The target was a protein adenylyltransferase from Hyphomicrobiales, possibly a single domain of the full protein, and the binder was a 114-residue nanobody.

Target sequence: MALHHHLFQDVYDWAGTARTIRIGKGSNWFCYPEHIDQQMKAAFAALEDHSFLADKRPAEFADLAAEILAWLNAIHPFRAGNCRTQLALLSMLTEQARLPFNDDQLARDRVIAAMIDSFGGDEDPLRKLILDLFSA

Starting nanobody sequence: QVQLVETGGGLVQPGGSLRLSCTASGFTFSKSSMTWYRQAPGKQRELVAVIFSRSGSTNYTDSVRGRFTISRDNTKNMVYLQMNSLKPEDTAVYYCNVISGDSWGQGTQVTVSS

This is the structural model for those sequences.
Amino acid sequence: MALHHHLFQDVYDWAGTARTIRIGKGSNWFCYPEHIDQQMKAAFAALEDHSFLADKRPAEFADLAAEILAWLNAIHPFRAGNCRTQLALLSMLTEQARLPFNDDQLARDRVIAAMIDSFGGDEDPLRKLILDLFSA
Amino acid sequence: QVQLVETGGGLVQPGGSLRLSCTASGFTFSKSSMTWYRQAPGKQRELVAVIFSRSGSTNYTDSVRGRFTISRDNTKNMVYLQMNSLKPEDTAVYYCNVISGDSWGQGTQVTVSS
């Protein structure tokens, strides 16, 4: 099992280049383009500080993963494909932690709703969605 | 509605310390990761620190790592920024927010003058 040393760079390889325009949802605006790299580096440094969650039990994994994904969602670094990129990241993290990945729980509408709630400050639906991945 | 009130700023000499406080309301504080940002004159707002809602883990921009400490008190709906070894380049208006929030308080001015 390999730890992904360059996970930050891998995200850009999957999703392409960071956006150069401001975008938002409703009255909320995502991260300013000129700060995307700084915030992405900080978010991935936080993952690295927790060993990419590889040693976390399910409850701690869900807490940390939800917090990181909520942060990445707030950054929203790409014009499109942000959700797909976040799910790909989640899949890699669960595999490295040797945790189940029951993707039946990842209905697109549920994932989108959890990301919207996290953008409004409520990370709990995202945490519960991640916990549900571990159900048999 | 989200309300954020920052306090604790002031004038301090290089090498000094300040503790900023943020009172937050209008959302479920305990379920929200919180941030501190700062904005120097003529510059855009930049990330300073983050504290996660459940794990309590923290992260910092490189220019403040080792000098600043973010903390929170969920019973009081407060987030703090302890700033030590202050430098003139730390001079800015400091703001707290939820990690993705776009509602801003007035901020609190920190001035480090030599």
């Amino acid at each position: 099992m390999a730890l992904h040393h360059h996970l930050f760079q891998d995200v850009y390889d999957w999703a392409g280049t960071a956006r150069t325009i401001r975008i938002g949802k409703g009255s909320n605006w995502f991260c300013y383009p000129e700060h995307i790299d700084q915030q992405m580096k900080a978010a991935f440094a936080a993952l690295e500080d927790h060993s990419f969650l590889a040693d976390k039990r399910p409850a701690e994994f869900a807490d940390l993963a939800a917090e990181i994904l909520a942060w990445l969602n707030a950054i929203h670094p790409f014009r499109a494909g942000n959700c797909r990129t976040q799910l790909a990241l989640l899949s890699m993290l669960t595999e490295q932690a040797r945790l189940p990945f029951n993707d039946d729980q990842l209905a697109r509408d549920r994932v989108i709703a959890a990301m919207i709630d996290s953008f409004g400050g409520d990370e709990d639906p995202l945490r519960k969605l991640i916990l549900d991945l571990f159900s048999a | 509605q989200v309300q954020l009130v920052e306090t604790g700023g002031g004038l301090v000499q290089p090498g000094g310390s300040l503790r900023l406080s943020c009172t937050a309301s209008g959302f479920t504080f305990s379920k929200s990761s919180m941030t501190w940002y700062r904005q120097a004159p003529g510059k855009q707002r930049e990330l300073v620190a983050v504290i996660f809602s459940r794990s309590g883990s923290t992260n910092y921009t490189d220019s403040v790592r080792g000098r600043f400490t973010i903390s929170r008190d969920n019973t009081k709906n407060m987030v703090y920024l302890q700033m030590n070894s202050l430098k003139p380049e730390d001079t800015a208006v400091y703001y707290c927010n939820v990690i993705s929030g776009d509602s801003w308080g007035q901020g609190t001015q920190v001035t480090v003058s030599s």

The site was largely helical, with an acidic edge. Target Trp71, Ile68 and Leu64 offered nonpolar surface to the binder's CDR2, while target Glu67, Glu123 and Asp124 met polar groups from CDR1 and CDR2. The binder's CDR3 reached target Phe119, and its framework lay against the helix carrying His35 and Gln39. Numbering runs sequentially along each chain and follows no antibody scheme.

All structures and binding outcomes here were computed, and none was measured. Each design was made from and compared with the template, the best design up to that point.

The edit p.Ser100Tyr came out behind the starting template in the prediction. In CDR3, the serine had touched target Ala74 and Phe119 and hydrogen-bonded to the Phe119 backbone. The tyrosine design could not be placed reliably, so its contacts were unknown. A large ring may not fit where a small hydroxyl approached the target's main chain.

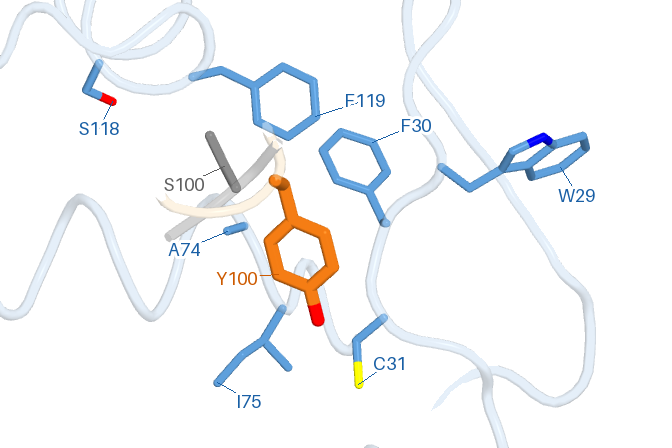
The p.Ser100Tyr edit near target Ala74, Ser118 and Phe119, with the old side chain gray, the new one orange and target residues blue. In every panel, a dashed line is a polar contact in that particular model; the text goes by what most predictions agree on, which may be fewer bonds.

In CDR2, p.Ser53Leu was predicted to be damaging. The serine had donated a hydrogen bond to target Glu123, which leucine's side chain cannot do. The modelled complex was uncertain, but a hydrocarbon beside a carboxylate was a plausible cause.

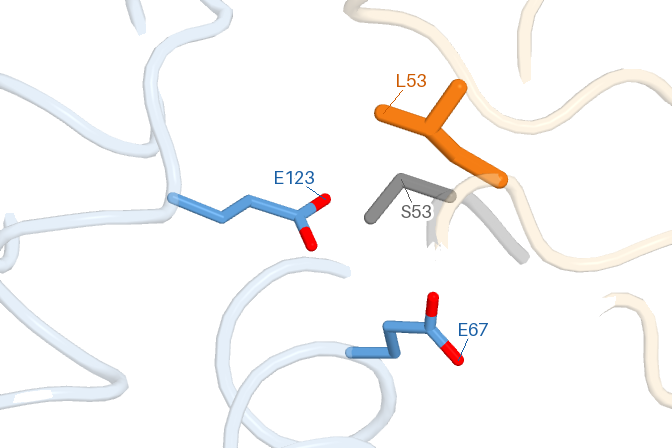
The p.Ser53Leu edit with target Glu67 and Glu123.

The p.Phe52Tyr design scored below the template. This CDR2 phenylalanine had nestled among target Ala46, Glu67, Ile68 and Trp71. Tyrosine adds only a hydroxyl, yet no dependable binding geometry emerged, suggesting that this mostly nonpolar patch lacked room or a partner for it.

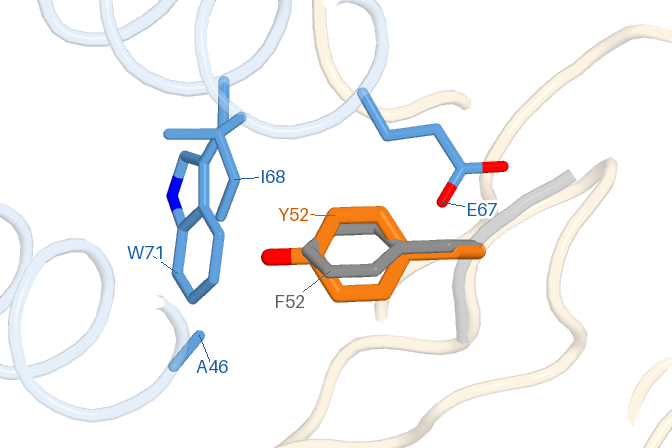
The p.Phe52Tyr edit with target Ala46, Glu67, Ile68 and Trp71.

The pair p.Ser33Asp/p.Phe52Tyr also came out behind in the prediction, with no trustworthy placement. In the template, binder Ser33 in CDR1 had hydrogen-bonded to target Glu123 through both backbone and side chain. Since the tyrosine had been unfavorable alone, this result said little about the aspartate.

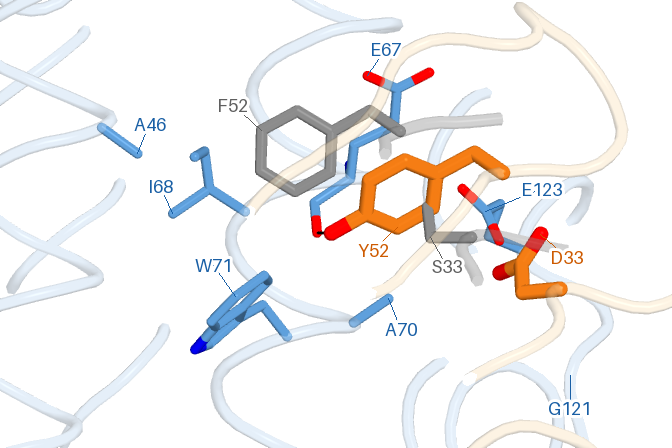
The p.Ser33Asp/p.Phe52Tyr edits with target residues including Glu67, Trp71 and Glu123.

The edit p.Ser33Asn was predicted to be tolerated, and the template was retained. Asparagine gave up the serine's hydrogen bonds and only grazed target Glu67, Trp71 and Glu123. Binder Lys31 lost its salt bridge to target Asp124, and binder Ser53 its bond to Glu123. New contacts from binder Tyr37 to target His35 and from binder Ser100 to target Phe30 may have compensated.

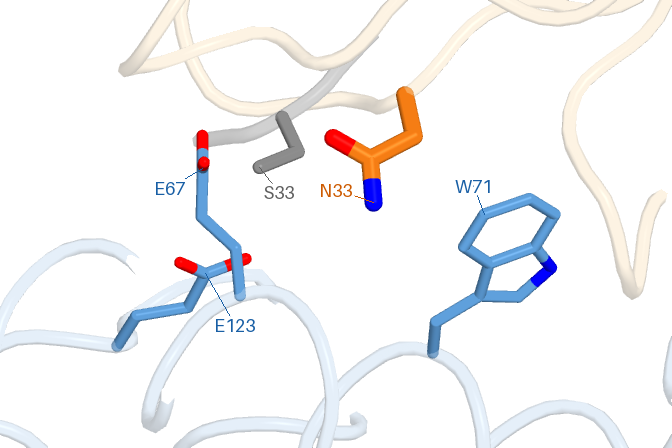
The p.Ser33Asn edit with target Glu67, Trp71 and Glu123.

On its own, p.Ser33Asp scored level with the template and was not adopted. The aspartate sat near the like-charged target Glu67, and binder positions 33 and 53 lost their bonds to target Glu123. Meanwhile, binder Tyr37 gained contact with target His35, and binder Leu47 with target Gln38 and Gln39. These framework contacts perhaps offset the losses.

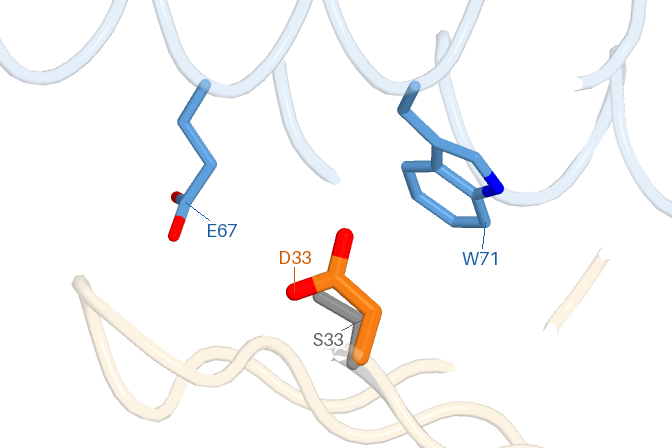
The p.Ser33Asp edit with target Glu67 and Trp71, the old binder superimposed on the new pose.

In CDR3, p.Ile99Lys was predicted to be damaging. Isoleucine had rested against target Trp71, whereas the lysine design could not be positioned with confidence. Although the site was acidic, replacing a branched hydrocarbon with a flexible, charged chain probably suited this aromatic surface poorly.

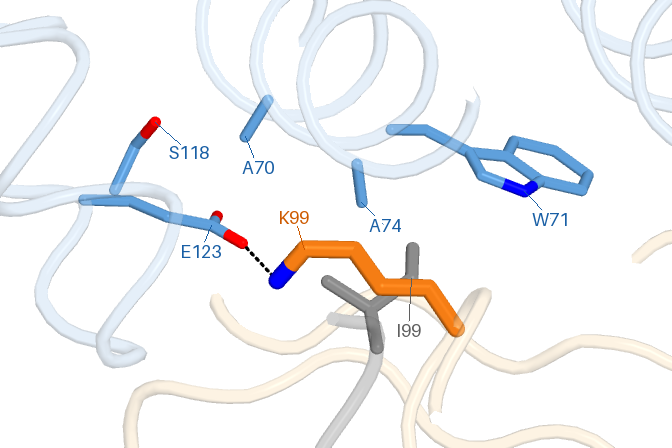
The p.Ile99Lys edit with target residues including Ala70, Trp71 and Glu123.

The edit p.Asp102Asn came out far ahead in the prediction and became the template. This CDR3 aspartate had scarcely reached target Trp29, but asparagine lay against both Asn28 and Trp29. Binder Phe52 lost contact with target Ala46, and binder Ser100 with target Ala74. The two side chains are nearly the same size, so removing the charge was the likely benefit, as a neutral amide is easier to bury beside an indole ring.

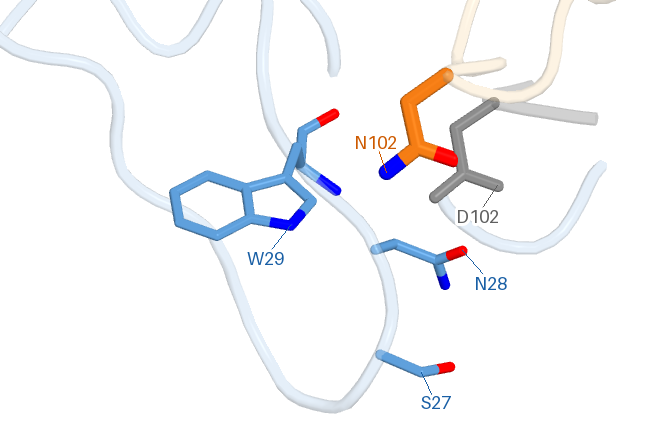
The p.Asp102Asn edit with target Ser27, Asn28 and Trp29.

The combination p.Ser32Leu/p.Asn59Ile scored below the new template. In CDR1, leucine lost the serine's hydrogen bond to the backbone of target Gly121 and made only marginal contact there. In CDR2, isoleucine still touched target Ala46 but lacked the asparagine's bond to target Asp49. Binder Lys31 also lost its backbone bond to target Glu123 and its salt bridge to Asp124. Leucine may have displaced CDR1, although neither edit was tested alone.

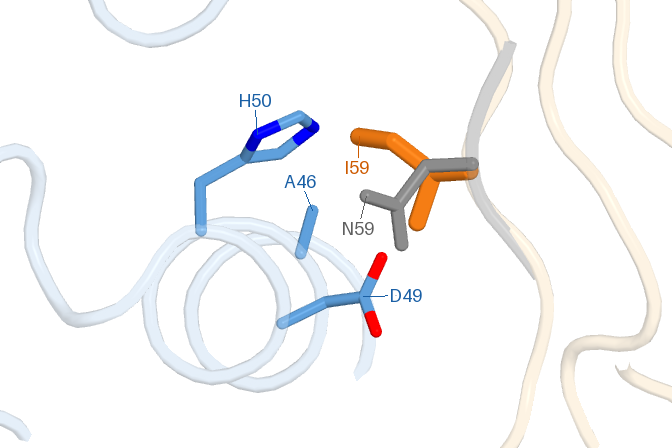
The p.Asn59Ile edit with target Ala46, Asp49 and His50, the old binder superimposed on the new pose.

The p.Ser33Arg design fell far behind in the prediction and yielded no credible complex. Arginine might have paired with target Glu123, the serine's hydrogen-bond partner. With asparagine and aspartate both tolerated here earlier, excess bulk was a more likely explanation than loss of the serine's bonds.

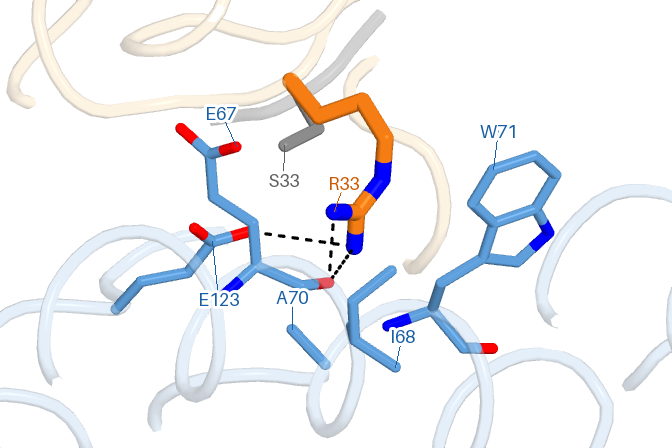
The p.Ser33Arg edit with target residues including Glu67, Trp71 and Glu123.

In CDR1, p.Thr28Gly was predicted to be advantageous and was carried forward alongside Asn102. Threonine and glycine each only brushed target Gly121, so the contacts did not explain the gain. Glycine's backbone freedom may have helped the loop settle.

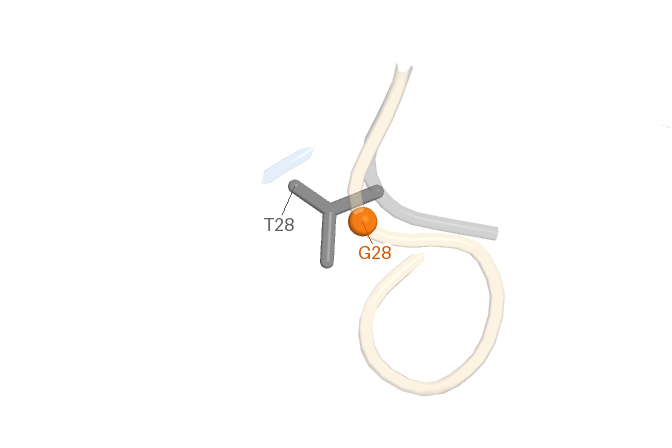
The p.Thr28Gly edit, with no target residue near enough to be drawn.

The edit p.Val50Leu left the prediction essentially unchanged, and valine was kept. Both side chains leaned on target Trp71 from CDR2, while binder Asn59 lost its contact with target Ala46. Either aliphatic residue appeared adequate against the indole.

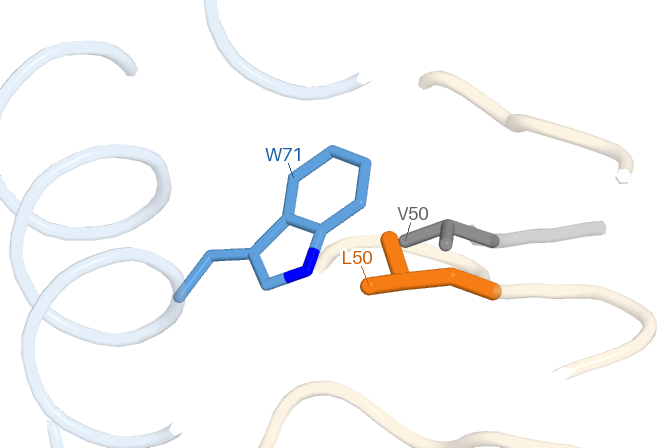
The p.Val50Leu edit with target Trp71.

The p.Phe52Leu design scored far below the template. Phenylalanine had spanned target Ala46, Leu64, Glu67, Ile68 and Trp71, of which leucine retained only Glu67 and Trp71. Binder Lys31 and Ser32 lost their hydrogen bonds to the target backbone at Glu123 and Gly121, and gains elsewhere, including binder Tyr37 against target His35, did not compensate. Hydrophobicity alone seemed insufficient without the ring's reach and flat shape.

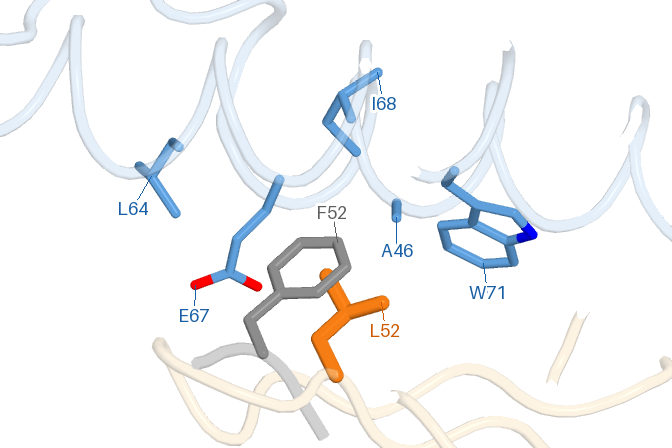
The p.Phe52Leu edit with target Ala46, Leu64, Glu67, Ile68 and Trp71.

The pair p.Ser32Ala/p.Asn59Val came out ahead in the prediction, and both edits joined the template. Alanine stayed against target Gly121 without the serine's hydrogen bond. Valine kept the asparagine's contact with target Trp71 but not that with Ala46. Compared with the earlier leucine and isoleucine pair, these smaller nonpolar residues may have fitted more easily, but the gain could not be assigned to either one.

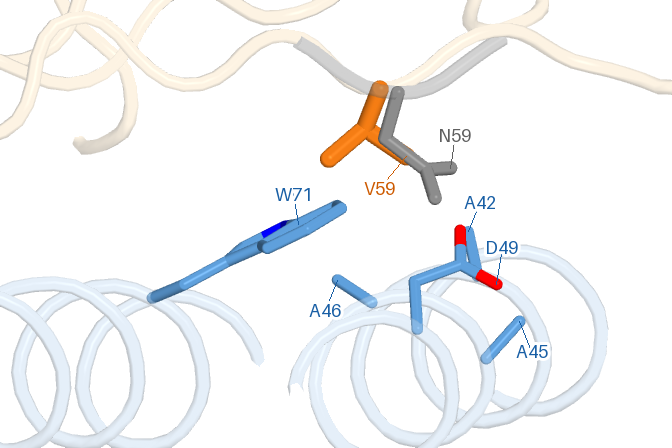
The p.Asn59Val edit with target residues including Ala46, Asp49 and Trp71.

The edit p.Ile99Leu was predicted to be tolerated, with no clear gain, so isoleucine remained. Leucine preserved the contact with target Trp71 and added one with Ala70. Together with the lysine result, this suggested that nonpolar character mattered more here than branching pattern.

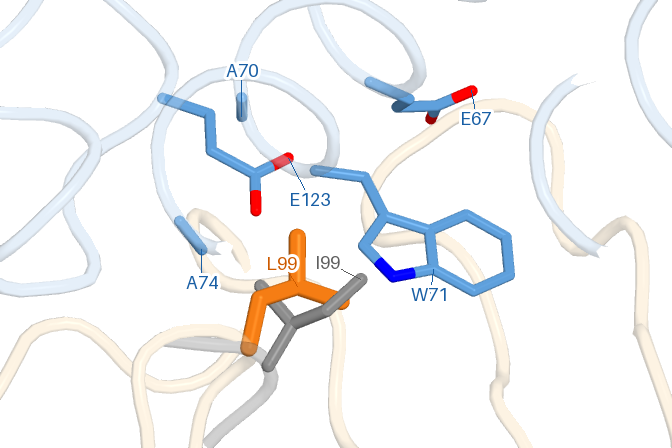
The p.Ile99Leu edit with target residues including Ala70 and Trp71.

In CDR2, p.Ser55Tyr scored below the template. Tyrosine kept the contact with target Leu64 and the backbone bond to Glu67, and also reached target His50, Glu60 and Asp63. However, the serine's side-chain hydrogen bond to Glu67 disappeared, although binder Ser53 gained one to that residue. A well-placed small hydroxyl was apparently worth more than broader contact with a largely acidic surface.

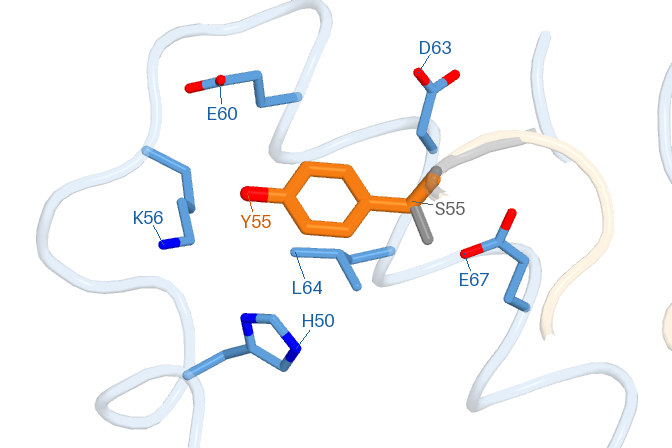
The p.Ser55Tyr edit with target residues including His50, Asp63, Leu64 and Glu67.

Applied to the current template, p.Phe52Tyr was predicted to be severely damaging. Phenylalanine had contacted target Leu64, Glu67, Ile68 and Trp71, and the tyrosine design again lacked a reliable placement. The recurrence in a different background supported the inference that this patch could not accommodate the hydroxyl.

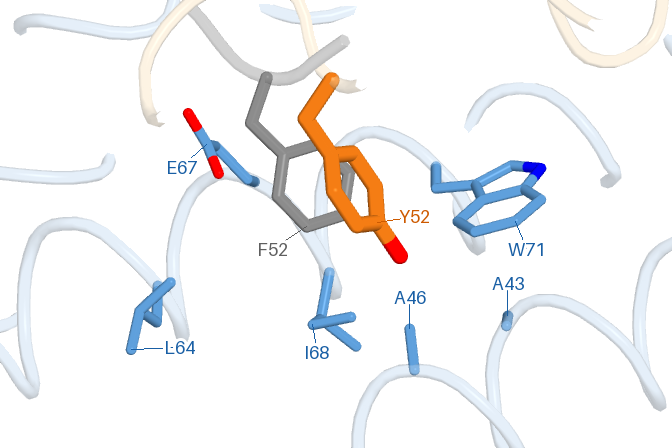
The p.Phe52Tyr edit with target residues including Leu64, Glu67, Ile68 and Trp71.

The combination p.Lys31His/p.Ser53Asn came out far behind in the prediction. In CDR1, histidine preserved the lysine's contacts with target Asp122 and Asp124 and its backbone bond to Glu123, and added a hydrogen bond to Asp124. Asparagine, like serine, bonded to target Glu123. Binder Ala32 gained a backbone bond to target Gly121, while binder Phe52 lost contact with target Leu64. These changes did not account for so large a drop. Losing a positive charge beside the acidic loop may have contributed, but the edits were not separated.

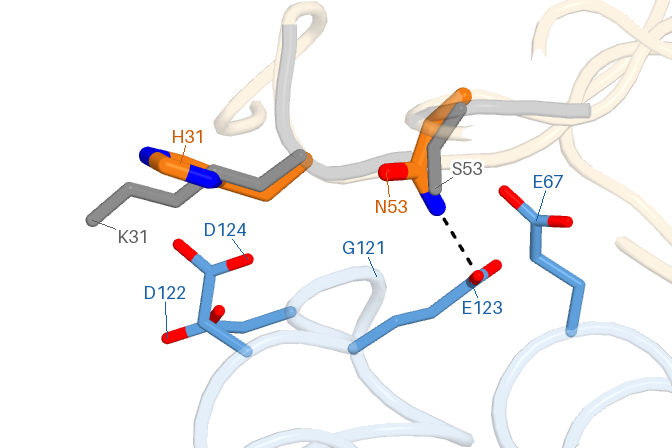
The p.Lys31His/p.Ser53Asn edits with target Glu67, Gly121, Asp122, Glu123 and Asp124.

The best design overall carried p.Thr28Gly/p.Ser32Ala/p.Asn59Val/p.Asp102Asn. It scored far above the starting nanobody, and its interface was predicted with confidence.

Final nanobody sequence: QVQLVETGGGLVQPGGSLRLSCTASGFGFSKASMTWYRQAPGKQRELVAVIFSRSGSTVYTDSVRGRFTISRDNTKNMVYLQMNSLKPEDTAVYYCNVISGNSWGQGTQVTVSS

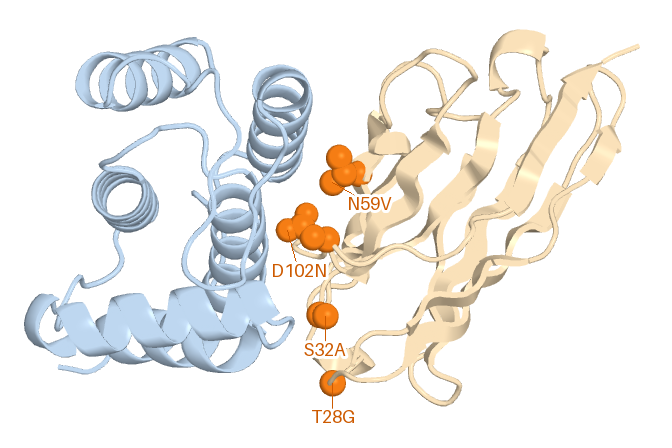
The whole final complex, with the target pale blue, the binder pale orange and side chains that differ from the start as orange spheres.

Overall, the predictions favored a nonpolar cluster around target Trp71, formed by binder Leu47, Val50, Phe52, Val59 and Ile99. Position 52 was particularly demanding: phenylalanine also reached target Leu64 and Ile68, and neither tyrosine nor leucine could replace it. Positions 50 and 99 accepted leucine without benefit, whereas lysine at 99 was unfavorable.

Around this core, the predictions favored small polar side chains: binder Ser33 and Ser53 toward target Glu123, Ser55 toward target Glu67, and Ser100 toward the target Phe119 backbone. Position 33 also tolerated asparagine and aspartate, but larger residues were best avoided, as seen with arginine at 33, leucine at 53 and tyrosine at 55 or 100. In CDR1, the preferred design had glycine at 28 and kept Lys31 beside the target's acidic loop, with alanine at 32 supported only together with valine at 59. The one large predicted gain came from a neutral amide in place of an acid at binder position 102, which in the final model lay against target Trp29 and hydrogen-bonded to its backbone.